Designing a nanobody against a DUF6883 protein

The target is a DUF6883 domain-containing protein from Cyanophyceae: MHQLAVIILNYFSSPDKINKEKTIIVNLLPYVDNAKVDIRKLRDYCLNPDHDDGKHKAHLFSSILGMTADNAEELRQIIFKMIKTHEAKLGRKDKYGQRYTVDFTLKWQNKSAIIRTGWIIENHSKIPKLTTCYPL

The starting binder is a 120-residue nanobody: QVQLVESGGGLVQAGGSLRLSCAASGFTSDPILSAWFRRAPGKEREFVAYIIWSSGRTEYTDSVKGRFTISRDHAKNTVSLQMNSLRPEDTAVYYCAKLGPVLKGYKFYWGQGTRVTVSA

Predicted starting complex, target first:
Amino acid sequence: MHQLAVIILNYFSSPDKINKEKTIIVNLLPYVDNAKVDIRKLRDYCLNPDHDDGKHKAHLFSSILGMTADNAEELRQIIFKMIKTHEAKLGRKDKYGQRYTVDFTLKWQNKSAIIRTGWIIENHSKIPKLTTCYPL
Amino acid sequence: QVQLVESGGGLVQAGGSLRLSCAASGFTSDPILSAWFRRAPGKEREFVAYIIWSSGRTEYTDSVKGRFTISRDHAKNTVSLQMNSLRPEDTAVYYCAKLGPVLKGYKFYWGQGTRVTVSA
Repeated sequence: MHQLAVIILNYFSSPDKINKEKTIIVNLLPYVDNAKVDIRKLRDYCLNPDHDDGKHKAHLFSSILGMTADNAEELRQIIFKMIKTHEAKLGRKDKYGQRYTVDFTLKWQNKSAIIRTGWIIENHSKIPKLTTCYPL
Repeated sequence: QVQLVESGGGLVQAGGSLRLSCAASGFTSDPILSAWFRRAPGKEREFVAYIIWSSGRTEYTDSVKGRFTISRDHAKNTVSLQMNSLRPEDTAVYYCAKLGPVLKGYKFYWGQGTRVTVSA
């Protein structure tokens, strides 16, 4: 599991003394720097209103945010940025691997939604792969 | 311009409750975490609680566990501290803090503080 260690120092230049350190660990998606977001997962599934399994996700993206398949690359770049600063939640382990979710707020065209991204790290892999993405 | 504004402080009798709130403005993205610290008269500033914004995971200093609850509201972009069963030793100025991503790393932002006085 990749960790973001944060040391909090209570320090002011005027009369306050340096306070004790507090280390806070933010548990990121394991191997987050290796993450893969296949553009087809976004363009052809999550943002595709004609996809049998993805159309409800596409409807949520368009109705809540005005985001469509034409915005897939922008969404891909946003996901890459957000997973590096947002804590991952451990999901189920199954025969394919270990699953995680990473949630973040997306602001798009003066609209806002919490986006859930789903991930799998397959057995014997060090590559998190995006499995799904949708507004909550 | 990033701003943190605390509210909800005041005078309360021991055993009572207060709810502190911290409103954030000027942030372009969610914070990584939000926290409360306090500084009692004659003492150093100490950690009280934090909440990881995305996951909701919390931690508390031992002296407030079971009495204080930190929470966040995504819609209002606020973090709160519910303080129950207050004791005179909880008297302090309470500071909201947030860890936010910036272009090259992270930065801590602090509010001005709100005073809580707990009378015997």

The site spans several target strands and a neighboring helix and loops. It offers hydrophobic side chains such as Val6, Ile8, Ile24 and Val26 alongside polar ones such as Lys22, His86, Glu87 and Thr105. The nanobody meets it with all three CDR loops and part of its framework, numbered here sequentially rather than by an antibody scheme.

All structures and binding changes below are computed predictions, not laboratory observations. Each variant is made from the baseline, the best design so far, and compared with it.

What does I52L/S55H do in CDR2? The pair is predicted to boost binding and becomes the baseline. Leu52 keeps isoleucine's contact with target Glu87 and also reaches hydrophobic Val26. Where Ser55 hydrogen-bonds to Glu87, His55 lies against target Lys89, Thr101 and Asp103, bonding to the last two. The pose shifts too, and binder Ser54 gains a bond to the Asp103 backbone. This variant alone cannot divide the credit between the mutations.

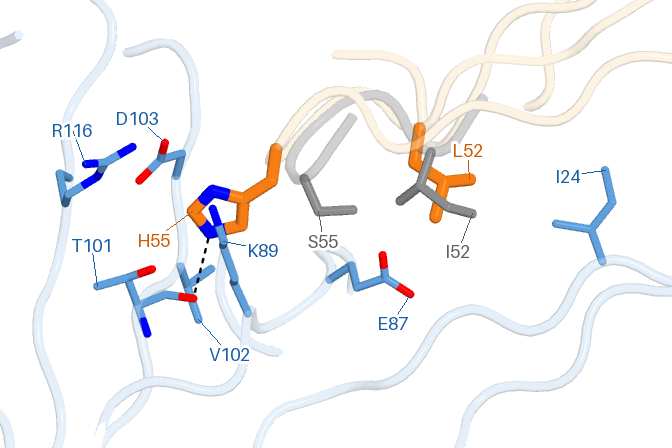
I52L/S55H near target Glu87, Lys89, Thr101 and Asp103, with old side chains gray, new ones orange and target residues blue. These views use one predicted model apiece and draw its polar contacts as dashes; the text goes by what most predictions agree on, which may be fewer bonds.

How does S54D fare next door? It is predicted to diminish binding sharply. Ser54 hydrogen-bonds to the target backbone at Glu87 and Asp103, whereas the aspartate variant has no reliable placement. A negative charge between two acidic residues is a plausible cause.

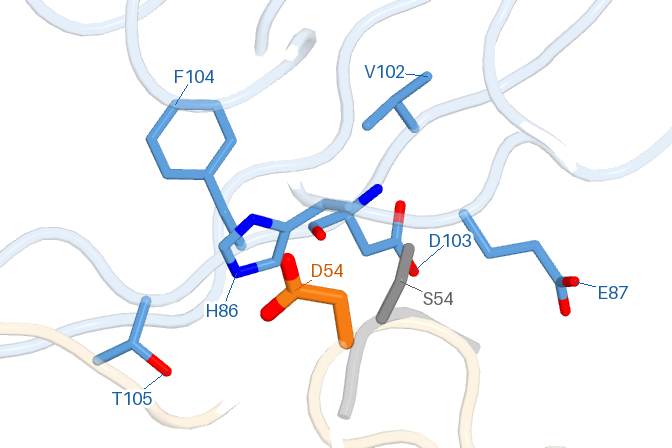
S54D overlaid on the baseline pose, near target His86, Glu87 and Asp103.

What about R57N/F108W? Binding is predicted to diminish greatly. Binder Arg57 forms a salt bridge with target Glu87 and bonds to the Ile25 backbone, while Phe108 in CDR3 has no stable partner in this baseline. The variant cannot be positioned with confidence, so the lost arginine, the bulky tryptophan or both could be responsible.

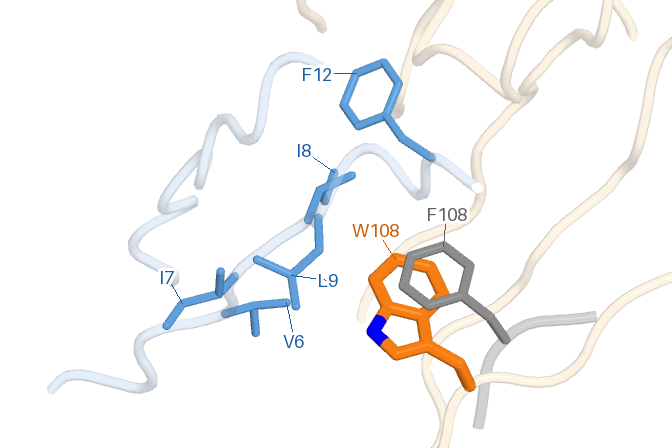
F108W beside target Val6, Ile8 and Phe12.

What happens with F108L alone? This mutation is predicted to boost binding and is carried forward. Leu108 rests on target Ile8, a contact that phenylalanine makes in the starting design but no longer holds steadily. Binder Phe37 and Arg45 also gain packing against target Lys22 and Glu21, respectively. The smaller hydrophobic side chain may fit the shifted pose better.

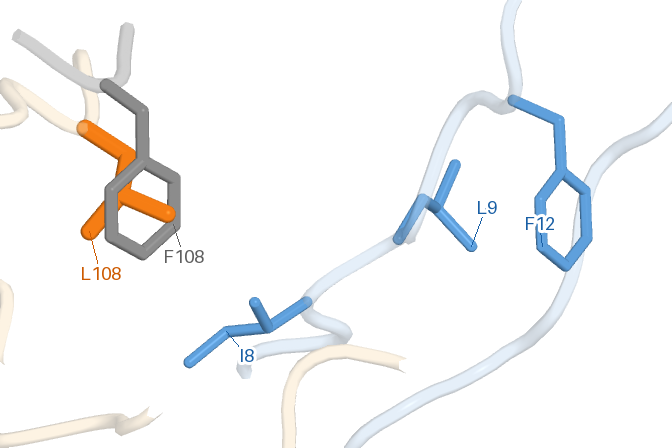
F108L beside target Ile8, Leu9 and Phe12.

In CDR1, what is the effect of D30S? A boost in binding is predicted, and serine joins the baseline. Like aspartate, Ser30 hydrogen-bonds to target His86 and the Thr105 backbone, but it adds a bond from its own backbone to His86. Binder Pro101 gains contact with target Met82, while Ser54 leaves His86. A small, neutral side chain seems to sit more comfortably here.

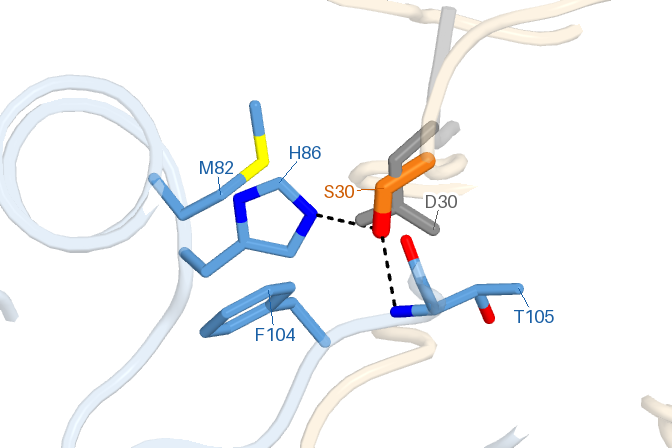
D30S among target Met82, His86, Phe104 and Thr105.

Where does H55S/V102D lead? Together the mutations are predicted to diminish binding. Ser55 returns to target Glu87, giving up histidine's contacts with Lys89, Thr101 and Asp103. In CDR3, the backbone bond from Val102 to target Lys81 disappears, and Asp102 finds no lasting partner. Either loss could contribute.

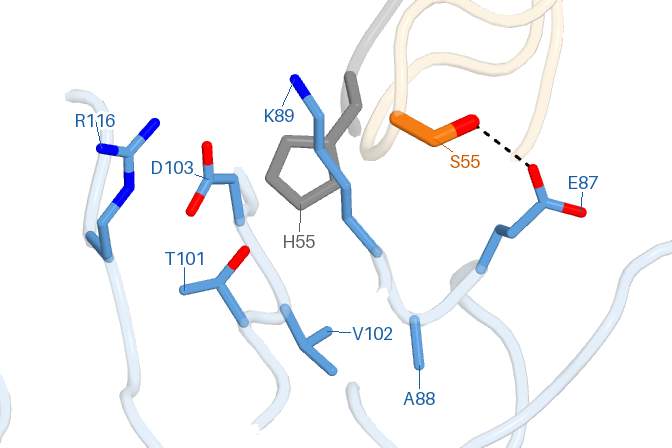
H55S near target Glu87, Lys89, Thr101 and Asp103.

What does removing a CDR2 hydroxyl with Y50F do? Predicted binding stays about the same, and the baseline keeps tyrosine. Both rings lie against target Lys22 and Ile24, which suggests that the hydroxyl adds little.

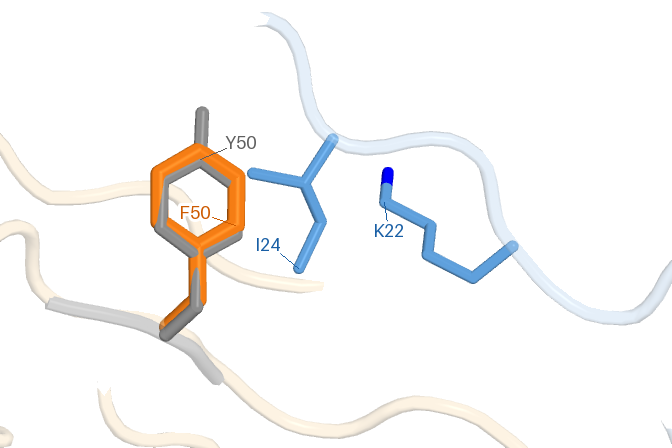
Y50F beside target Lys22 and Ile24.

How does S30Q compare with the baseline? It is predicted to diminish binding by a wide margin. Gln30 keeps the bond to the target's Thr105 backbone and touches Met82, but loses both of serine's bonds to His86. Binder Phe27 also loses its backbone bond to target Lys107, so the longer side chain may be displacing CDR1.

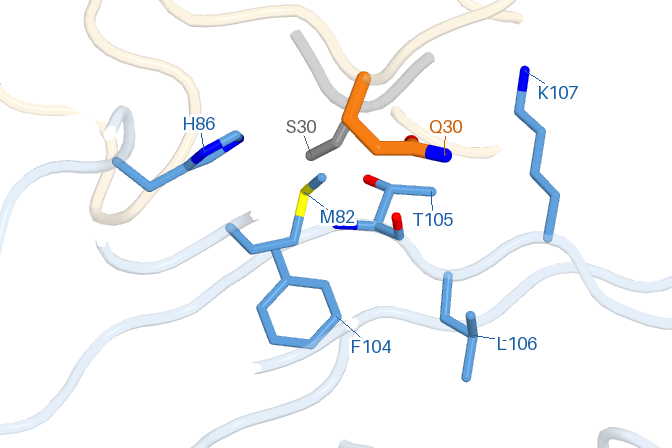
S30Q near target Met82, His86, Thr105 and Lys107.

What follows from Y50L? Leucine is predicted to diminish binding. It retains tyrosine's contact with target Ile24 but not with Lys22, and other contacts rearrange, with binder Leu33 and Phe37 leaving target Val6 and Ile8. A flat ring probably spans the isoleucine and the lysine's hydrocarbon stem better than leucine can.

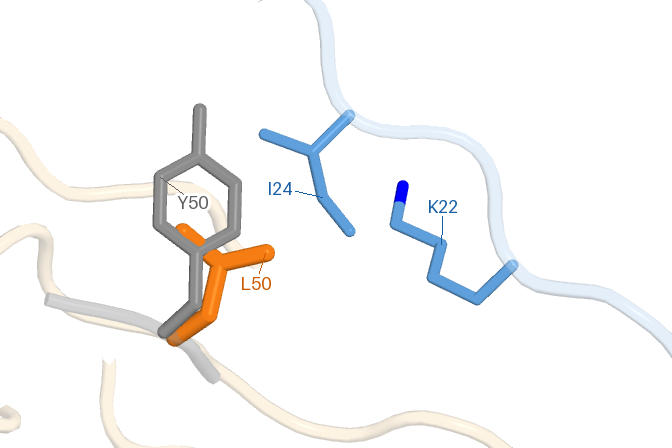
Y50L beside target Lys22 and Ile24.

And what of S30I? Here binding is predicted to diminish steeply. Ile30 touches target Met82 and Thr105, but all of serine's hydrogen bonds are gone, as is the one from binder Phe27 to target Lys107. Hydrophobic contact appears to be a poor substitute for these polar links.

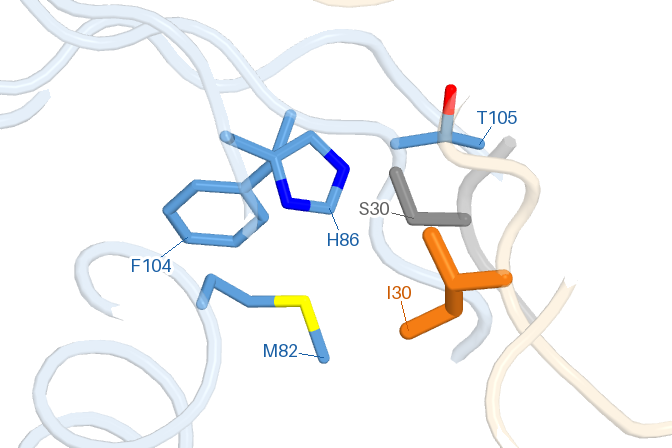
S30I among target Met82, His86, Phe104 and Thr105.

What does a positive charge do in Y50K? The mutation is predicted to diminish binding severely. The ring that covers target Lys22 and Ile24 is removed, and no dependable pose emerges. Repulsion from Lys22 may compound the loss of aromatic packing.

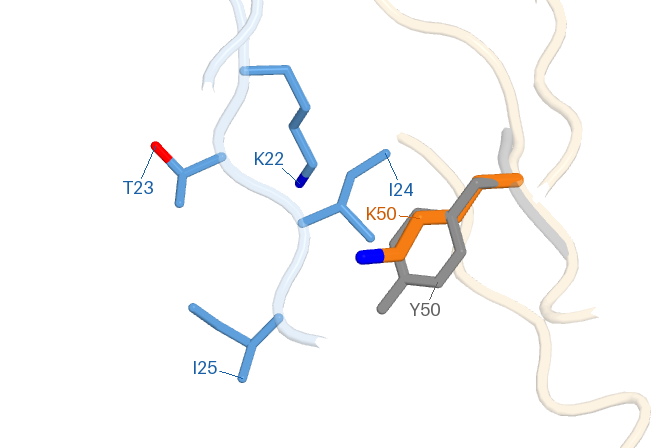
Y50K overlaid on the baseline pose, near target Lys22 and Ile24.

How do the two asparagines of S54N/P101N perform? They are predicted to diminish binding greatly. In the baseline, Ser54 bonds to the target backbone at Glu87 and Asp103, and Pro101 rests on target Met82 and His86. The variant's placement is uncertain, and neither mutation is isolated. Taken with S54D, though, it hints that position 54 has little spare room.

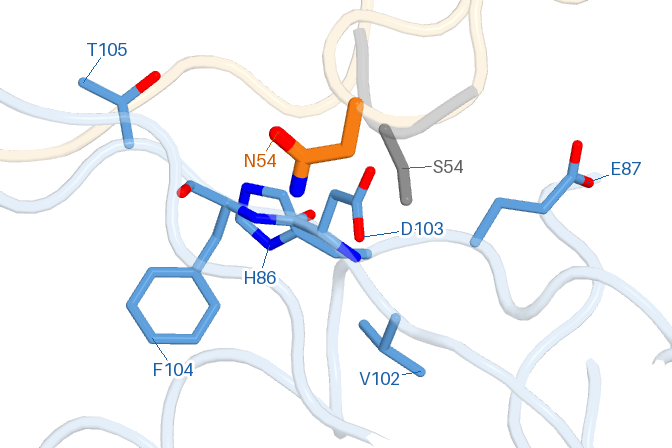
S54N overlaid on the baseline pose, near target His86, Glu87 and Asp103.

What difference does the extra methyl group of S30T make? It is predicted to diminish binding, though less than glutamine or isoleucine. Thr30 keeps the bond to the target's Thr105 backbone and touches Met82 and His86, but no longer hydrogen-bonds to the histidine. All three larger replacements for serine lose that bonding, suggesting that it depends on a close fit.

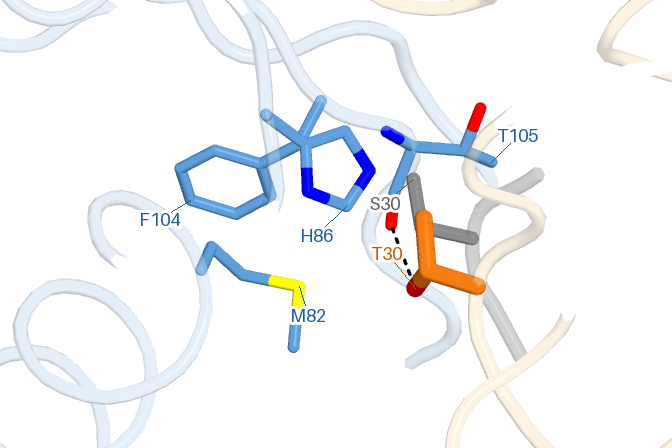
S30T among target Met82, His86, Phe104 and Thr105.

What does H55S do by itself? The reversion is predicted to diminish binding sharply. Ser55 again trades target Lys89, Thr101 and Asp103 for Glu87, and this time the result isolates histidine's importance. The contacts do not explain why the drop is milder when V102D accompanies it.

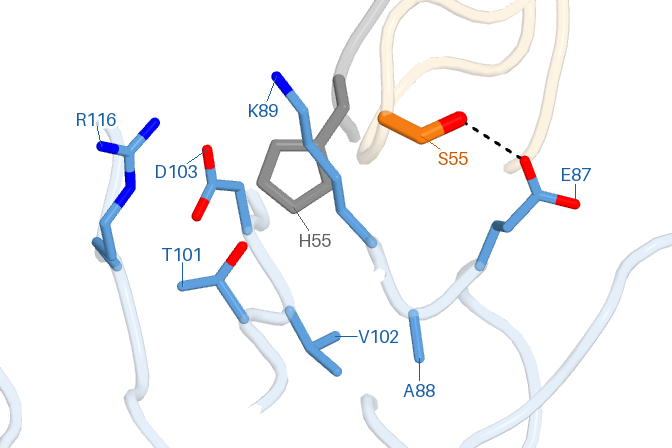
H55S beside target Glu87, Lys89, Thr101 and Asp103.

In CDR3, what comes of P101T? Binding is predicted to be essentially unchanged, so proline stays. Pro101 sits against target Met82 and His86, whereas Thr101 only grazes them, along with Lys81 and Thr85. Binder Ser30 loses its backbone bond to His86 but keeps its side-chain bond, which suggests that the latter matters more.

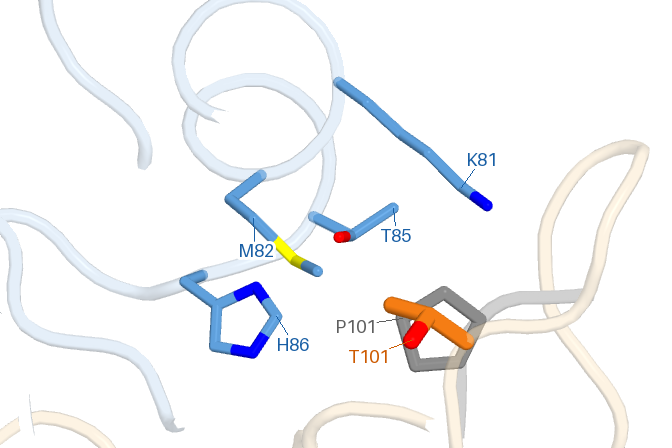
P101T near target Lys81, Met82, Thr85 and His86.

The best design carries D30S/I52L/S55H/F108L and is predicted to bind far better than the start, with a confidently modelled interface: QVQLVESGGGLVQAGGSLRLSCAASGFTSSPILSAWFRRAPGKEREFVAYILWSHGRTEYTDSVKGRFTISRDHAKNTVSLQMNSLRPEDTAVYYCAKLGPVLKGYKLYWGQGTRVTVSA

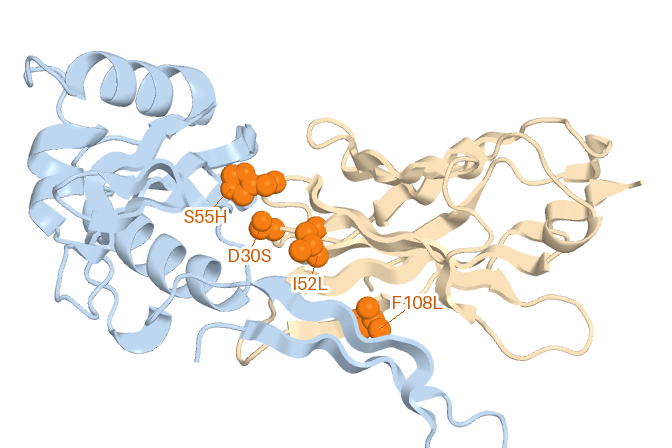
The final complex, with the target pale blue, the binder pale orange and side chains that differ from the start as orange spheres.

For this target, the predictions favor closely fitted polar contacts at binder positions 30 and 55: a small serine that bonds to target His86 and the Thr105 backbone, and a histidine that reaches Lys89, Thr101 and Asp103. They also favor an aromatic ring, tyrosine or phenylalanine, at binder position 50 over target Lys22 and Ile24, and leucine at 108 against target Ile8. Binder Ser54 is worth keeping for its bonds to the target backbone. Binder Leu52 and Arg57 look well suited to the surface around target Val26 and Glu87, although neither is tested alone, and position 101 accepts proline or threonine.

The predictions disfavor side chains larger than serine at binder position 30, leucine or lysine at 50, aspartate at 54 and serine at 55, as well as the pairs R57N/F108W and S54N/P101N.